# A minibinder interface on peroxisomal-coenzyme A synthetase

A loop lysine stands out at this site on peroxisomal-coenzyme A synthetase, offering both a positive charge and a long hydrocarbon stem. Nearby lie an alanine-rich helix bearing glutamates and the target's C-terminal tail.

Target sequence: MHGVRDKQGRGLSGRLKELINRGGEKISPLEVDGALLAHPWVAEAVSFGAPDPKYGEVVAAAVVLKEGWEGAFEGADEAAKEAAAVESIREATGKVLSGFKVPGKGLLFVTKALPKGATGKVQRRHMPAAFLGDKA

Starting binder, 94 residues: GEVRHEERETVTLKSGNRLTITETRRADGEIPVTIELRRPPTERERRIRFAAENVAESARYRFRRRHPNPTDAEARAFMREVIDTLVRVIRSLQ

Predicted structure:
């Protein structure tokens, strides 16, 4: 059985499907999420796989920032503040994770809220459509 | 690769350094964006370049997915929108 369920009978298909497979390297989204959450501005984080022509998948992530995070950037253009936050978070994350596990350049998104599924819970499987422009 | 069209913009930073954004539409359909500084950058200037590069790469990723075979008009509109955004971001962060 290739991991449809764990020992407690809970379905593993979500967890197994949530592993990011970058060119054969299996990356735990939980490890990436934890590193992102360590940044002092990050309130919520969810990592996910983004399609990549070279590696099949690469690491991407979305973050919600804490209220008041932008104190030093007060008055700056909104796109500029988010760009600075992205740079800071990627740099800090690169200090604690191997480079291939860091959300890729252009693949760390800032949002006001993470999308929620029908149950009201954040679900990793919905993130690619929400942030990568996957629309039929 | 072979260049079909190029957009270029230069921003003079408060330090006096010059930052040049170049967008290139290549024959293979890719639109690489480069951001170069005339002089070796300070730490702050390096961070500004990285921030702008993240913006450009995010826009490029979404564009490729939405427009796998863009028309010339779509590509040019994208290039103009991105370069205007990058100039605004760079000026705001310096």
């Amino acid at each position: 059985m290739h991991g449809v369920r764990d020992k407690q009978g809970r379905g593993l298909s979500g967890r197994l499907k949530e592993l990011i497979n970058r060119g054969g390297e299996k990356i735990s989204p939980l490890e990436v999420d934890g590193a992102l959450l360590a940044h002092p501005w990050v309130a919520e984080a969810v990592s996910f796989g983004a399609p990549d022509p070279k590696y099949g998948e690469v690491v991407a992530a979305a973050v919600v920032l804490k209220e008041g995070w932008e104190g030093a950037f007060e008055g700056a253009d909104e796109a500029a503040k988010e760009a600075a936050a992205v740079e800071s978070i990627r740099e800090a994350t690169g200090k604690v994770l191997s480079g291939f596990k860091v959300p890729g350049k252009g693949l760390l998104f800032v949002t006001k809220a993470l999308p929620k599924g029908a149950t009201g819970k954040v679900q990793r499987r919905h993130m690619p459509a929400a942030f990568l422009g996957d629309k039929a | 690769g072979e260049v079909r069209h190029e957009e270029r913009e230069t921003v003079t930073l408060k330090s006096g350094n010059r930052l040049t954004i170049t967008e290139t539409r290549r024959a293979d359909g890719e639109i690489p964006v480069t951001i170069e500084l005339r002089r070796p950058p300070t730490e702050r200037e390096r961070r500004i370049r990285f921030a702008a590069e993240n913006v450009a790469e995010s826009a490029r990723y979404r564009f490729r997915r939405r427009h796998p075979n863009p028309t010339d008009a779509e590509a040019r509109a994208f290039m103009r929108e991105v370069i205007d955004t990058l100039v605004r971001v760079i000026r705001s962060l310096q």

All structures and binding effects described here were computed, not measured.

The binder's first helix ran from the target's E87 and E91, past the lysine, K105, to the tail around L132. Its second helix met the target's D77, A79 and A80. Each trial made one or more swaps in the baseline, the best binder up to that point.

## The lysine loop, the tail and the alanine patch

Trial 1 made N54I/R65L in the first helix. N54 had rested against the target's V86 and hydrogen-bonded to its G106 backbone. R65 had lain along the target's L132, bonded to that residue's backbone and formed a salt bridge with D134. The swaps were predicted to leave a far weaker binder, with no reliable placement on the target. Neither new side chain can hydrogen-bond, a plausible cause, though the blame could not be divided.

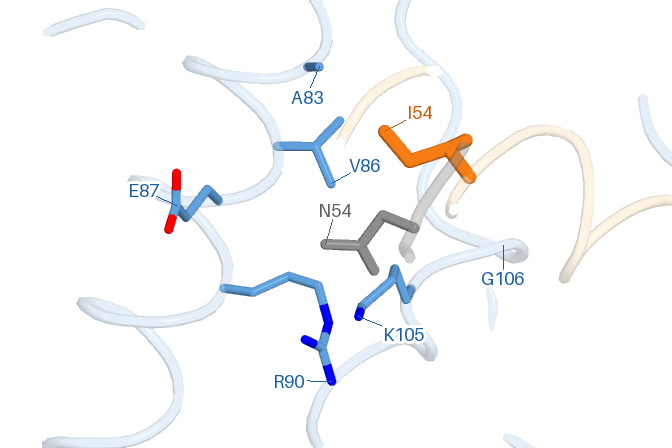
N54I near the target's V86 and G106, with the old side chain gray, the new one orange and target residues blue. These views use one predicted model apiece and draw its polar contacts as dashes; the text goes by what most predictions agree on, which may be fewer bonds.

Trial 2 tried E57A in the first helix, where the glutamate had leaned on the target's K105. For predicted binding, this was inconsequential, and the baseline stayed. Alanine still touched K105, suggesting that the acidic group had added little.

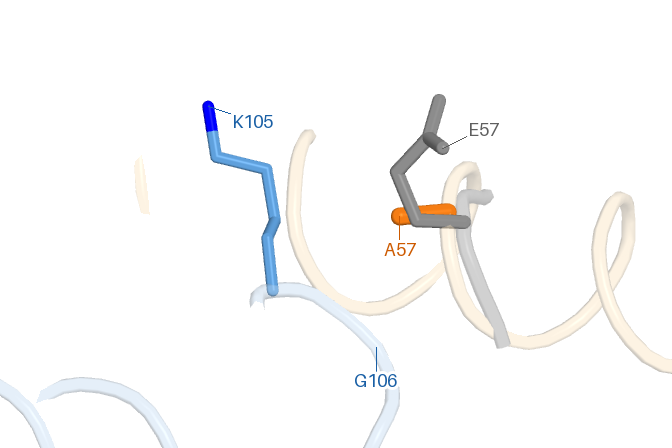
E57A beside the target's K105 and G106.

Trial 3 made L93I at the end of the second helix, where leucine had sat against the target's A80. Predicted affinity declined sharply, and no dependable complex emerged. Isoleucine is just as hydrophobic but branches closer to the backbone, so shape may have mattered.

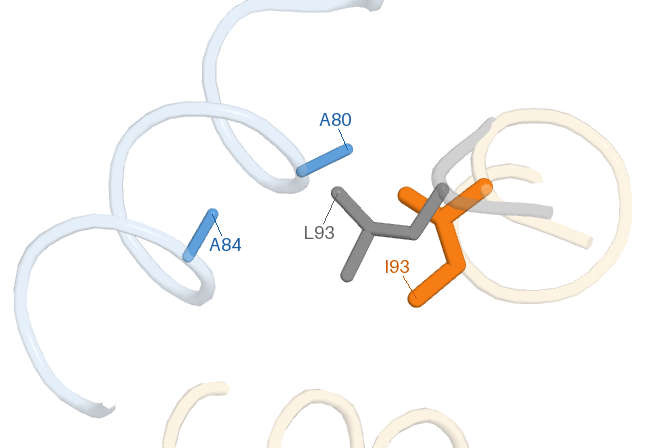
L93I near the target's A80 and A84.

Trial 4 tested R65M alone, at the arginine that had engaged the target's L132 and D134. The model indicated a weaker binder. Methionine only grazed the target's L132 and K135, without the hydrogen bond or salt bridge. A long nonpolar chain was apparently no substitute for arginine's charged, hydrogen-bonding tip.

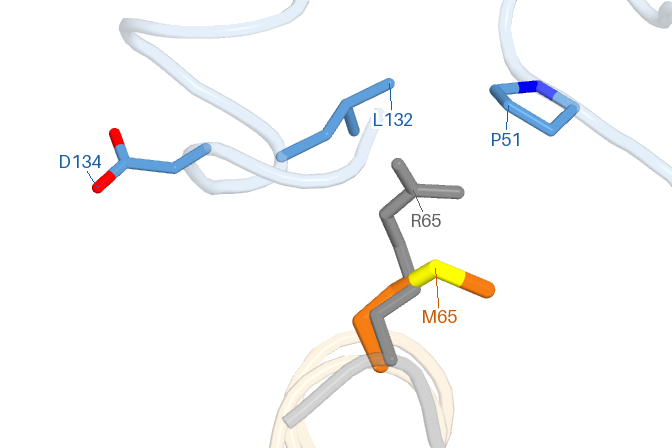
R65M with the target's P51, L132 and D134.

Trial 5 combined F50L/E57K in the first helix. F50 had just brushed the target's E87, and E57 had touched its K105. The pair was very harmful to predicted binding, leaving the binder's position uncertain. A lysine facing K105 may have been repelled, but F50L could also have contributed.

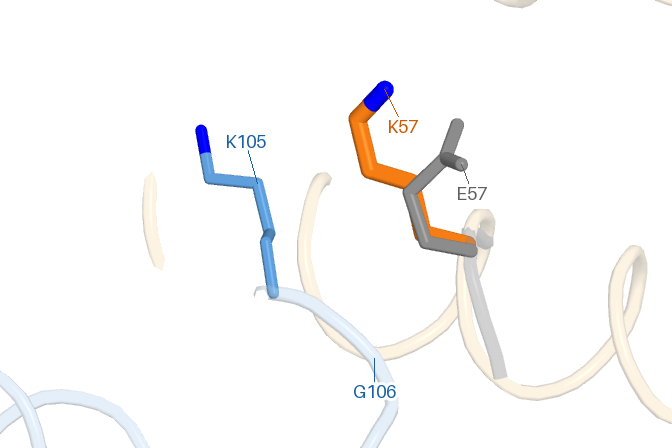
E57K beside the target's K105 and G106.

## Across both binder helices

Trial 6 made A51L/S92L. In the first helix, A51 had nestled against the target's A83 and E87; in the second, S92 had hydrogen-bonded to the target's D77 backbone. Computed affinity fell steeply, with no trustworthy docking. Leucine might have crowded either spot, and it could not replace serine's hydroxyl.

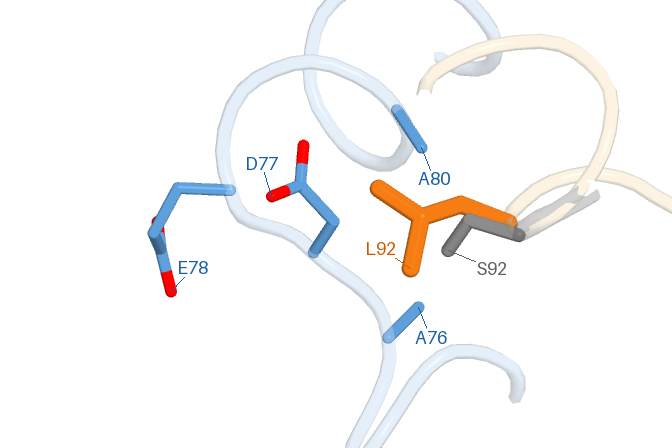
S92L, laid onto the baseline's pose, near the target's D77 and A80.

Trial 7 tried F50L/E53P. F50 had made slight contact with the target's E87, while E53 had lain against its K105 in a salt bridge. The swaps were expected to leave a much weaker binder, and no convincing arrangement was found. Proline removed the charge and may have distorted the first helix, although neither swap was tested alone.

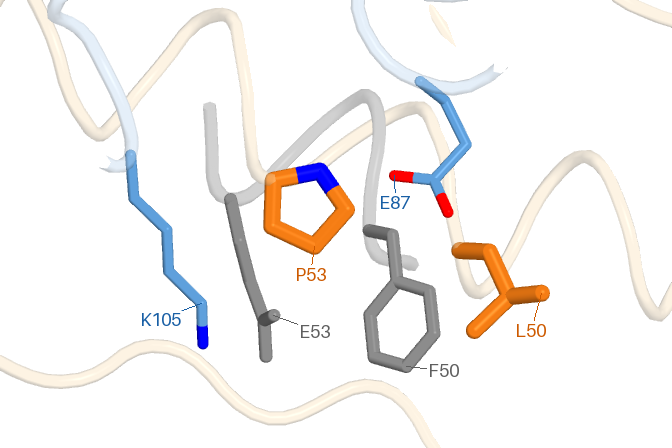
F50L/E53P with the target's E87 and K105.

Trial 8 made E57P, again at the glutamate touching the target's K105. This severely harmed modelled binding, and the complex could not be reliably placed. Since alanine had been tolerated, the likely cause lay in the backbone: proline lacks the amide hydrogen needed in mid-helix.

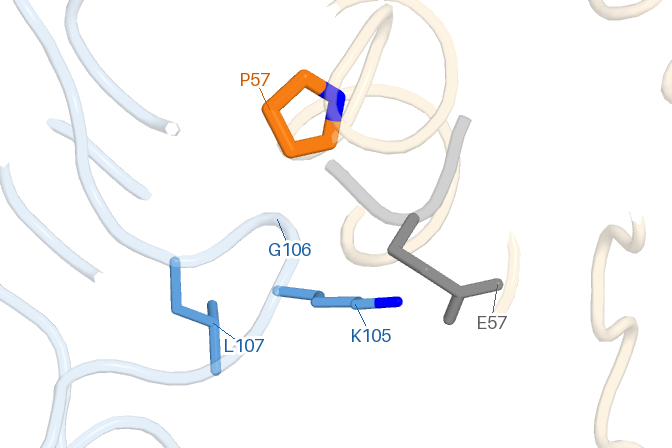
E57P near the target's K105, G106 and L107.

Trial 9 paired E53Q/L93Y, changing the binder's salt-bridge partner for the target's K105 and its contact with the target's A80. Predicted affinity dropped far below the baseline, without a credible bound structure. Charge neutralization, tyrosine's bulk or both could have been responsible.

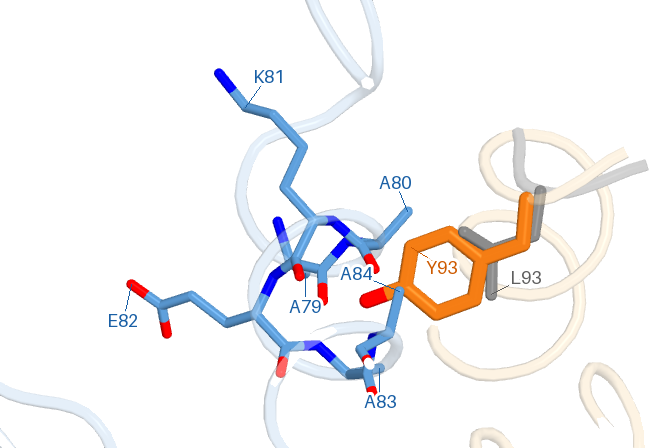
L93Y, laid onto the baseline's pose, near the target's A80, A83 and A84.

Trial 10 tried Y61W in the first helix. The tyrosine had fitted against the target's L107 and L132 while hydrogen-bonding to its P51 backbone. The prediction was a far weaker binder with no settled position. Tryptophan is wider and lacks the hydroxyl, so it probably could not reproduce that combination of fit and bonding.

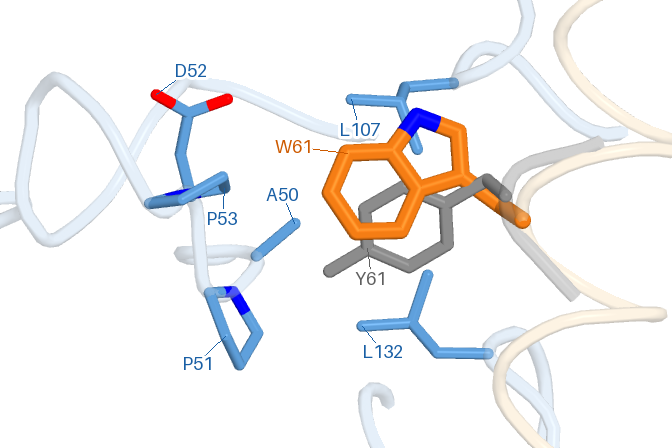
Y61W, laid onto the baseline's pose, among the target's P51, L107 and L132.

Trial 11 made R62M/L93K. R62, in the first helix, had touched the target's F109 and bonded to its F131 backbone; L93 had covered its A80. The pair was highly detrimental to computed binding, and the docking became unreliable. Losing a hydrogen-bond donor and putting a charge on a nonpolar patch were both plausible costs.

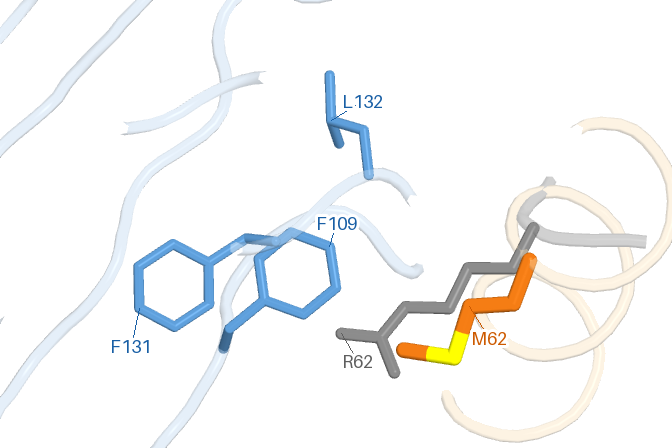
R62M, laid onto the baseline's pose, near the target's F109, F131 and L132.

## The glutamates on the target helix

Trial 12 tried F50N, at the phenylalanine that had skimmed the target's E87. Predicted affinity improved, and this variant became the baseline. Asparagine made fuller contact with E87, and the binder's R46 gained a salt bridge to the target's E91 as R47 lost its own. A small polar residue probably suited this charged surface better than an aromatic ring.

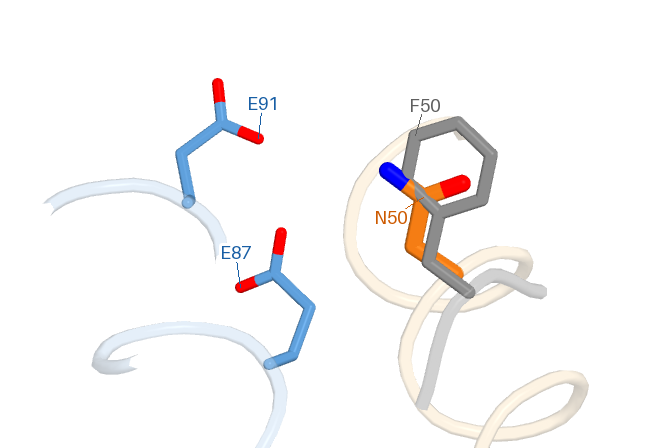
F50N beside the target's E87 and E91.

Trial 13 made R46K, at the first-helix arginine now paired with the target's E91. The swap was predicted to leave a weaker binder. Lysine kept the charge but held no steady target contact, perhaps because arginine's longer reach and broader tip were needed. The binder's E43 no longer sat near the like-charged E91, and its R65 gained a bond to the target's G133 backbone, but these evidently did not compensate.

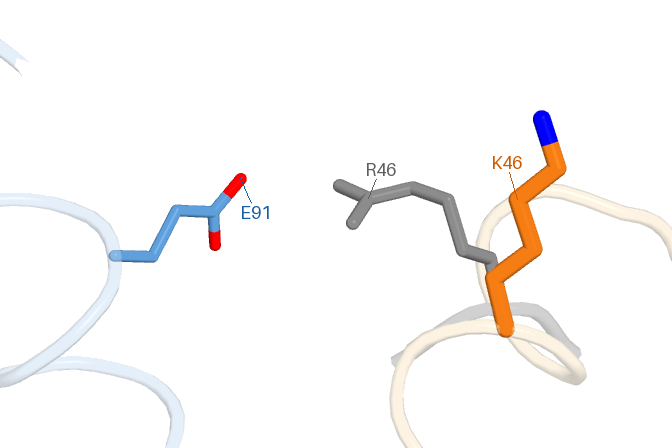
R46K near the target's E91.

## The lysine loop and the outer edges

Trial 14 combined I35L/E57W. I35, in the binder's third strand, had made no steady target contact; E57 had touched the target's K105. The pair was beneficial for predicted binding and joined F50N in the baseline. L35 also lacked steady target contact, W57 lay against K105, and the binder's R65 gained a hydrogen bond to the target's G133 backbone. An indole ring can cover a lysine's stem and attract its charge, but an indirect contribution from I35L remained possible.

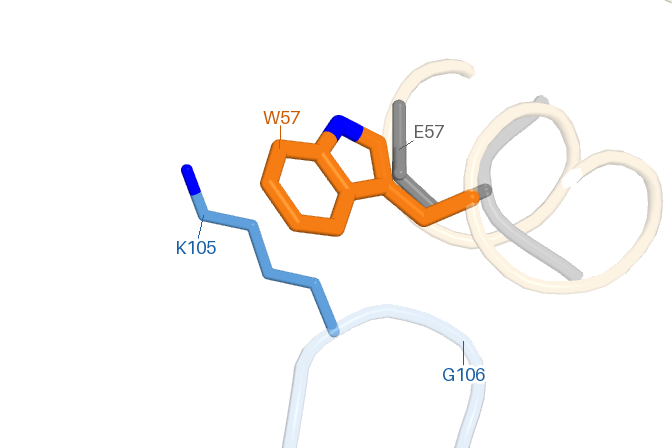
E57W beside the target's K105 and G106.

Trial 15 made W57S, replacing the ring on the target's K105 while keeping L35. Modelled affinity declined. Serine still touched K105, but the binder's E53 no longer lay against it, and the backbone bonds from N54 to the target's G106 and from R65 to its G133 disappeared. This supported a role for tryptophan itself, perhaps in steadying the helix along the site, although serine also favors helices less.

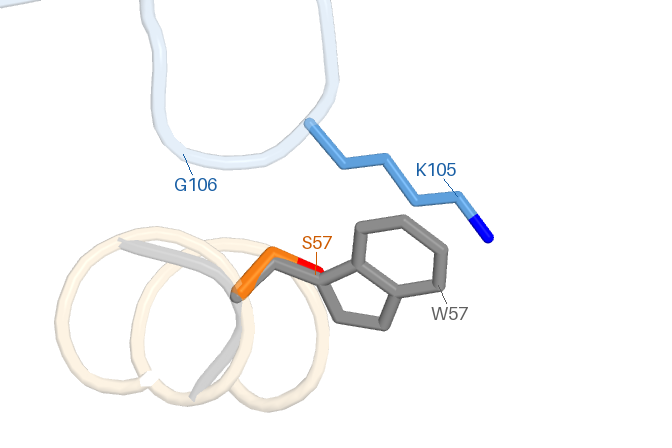
W57S beside the target's K105 and G106.

Trial 16 tried V55M/R66Y in the first helix. In this baseline, V55 had only lightly touched the target's A83, and R66 its D134 and A136. The swaps were computed to leave a much weaker binder. M55 reached the target's A79 and Y66 its G133, but the binder's N54 lost its bond to the G106 backbone. The new contacts may have shifted the helix, though neither swap could be singled out.

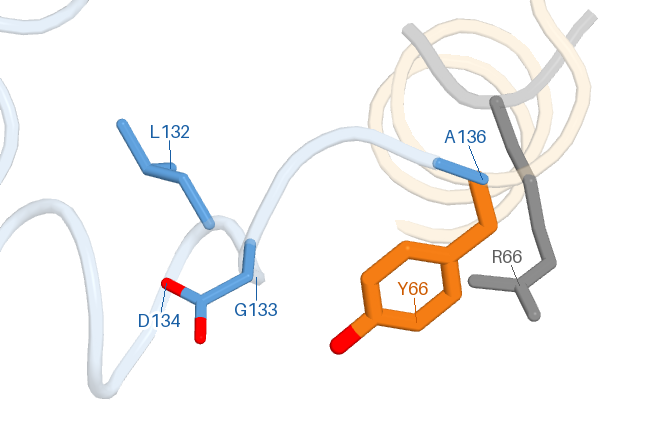
R66Y near the target's G133, D134 and A136.

Trial 17 made L93E, at the leucine on the target's A80. This was very harmful to predicted binding, with no reliable complex. A carboxylate is a poor partner for alanine's methyl group, and together with the isoleucine result, this suggested a need for leucine's shape as well as its nonpolar character.

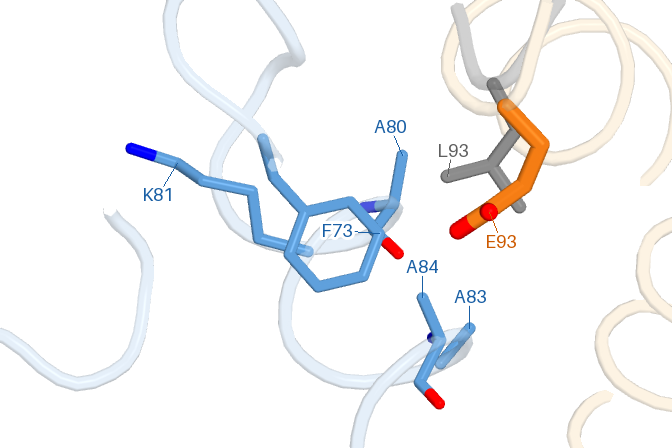
L93E, laid onto the baseline's pose, near the target's A80, K81 and A84.

## The interface as a whole

The best design came from trial 14 and carried I35L/F50N/E57W. It was predicted to bind far better than the start, with a confidently modelled interface in which both R46 and R47 paired with the target's E91.

Final binder: GEVRHEERETVTLKSGNRLTITETRRADGEIPVTLELRRPPTERERRIRNAAENVAWSARYRFRRRHPNPTDAEARAFMREVIDTLVRVIRSLQ

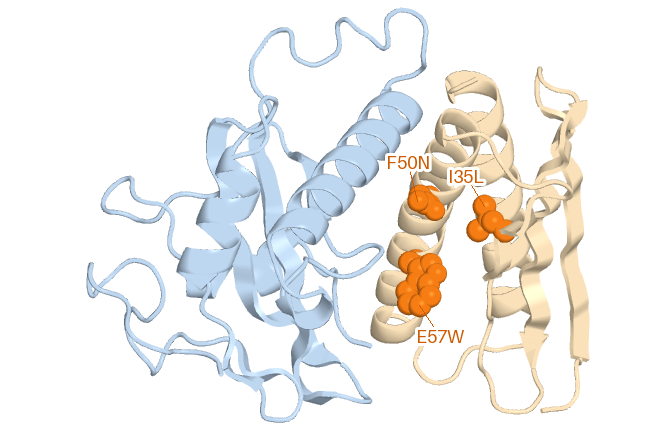
The final complex, with the target pale blue, the binder pale orange and side chains that differ from the start as orange spheres.

At the target's E87 and E91, the predictions favored arginine at binder position 46 and a small polar asparagine at 50, alongside the untested R47. At the target's K105, they favored tryptophan at 57 over serine, with E53 retained as a salt-bridge partner. Toward the tail, they favored Y61 and R65, each combining side-chain contact with hydrogen bonding to the target's backbone. On the target's A80, they favored leucine at 93.

The binder's N54, S58, R62 and S92 also bonded to target backbone, and A51 fitted closely against the target helix. These seemed worth keeping, though S58 was never changed and the rest were changed only in pairs. The predictions argued against proline in the first helix, nonpolar replacements for backbone-bonding residues, and even conservative-looking swaps at 46, 61 and 93.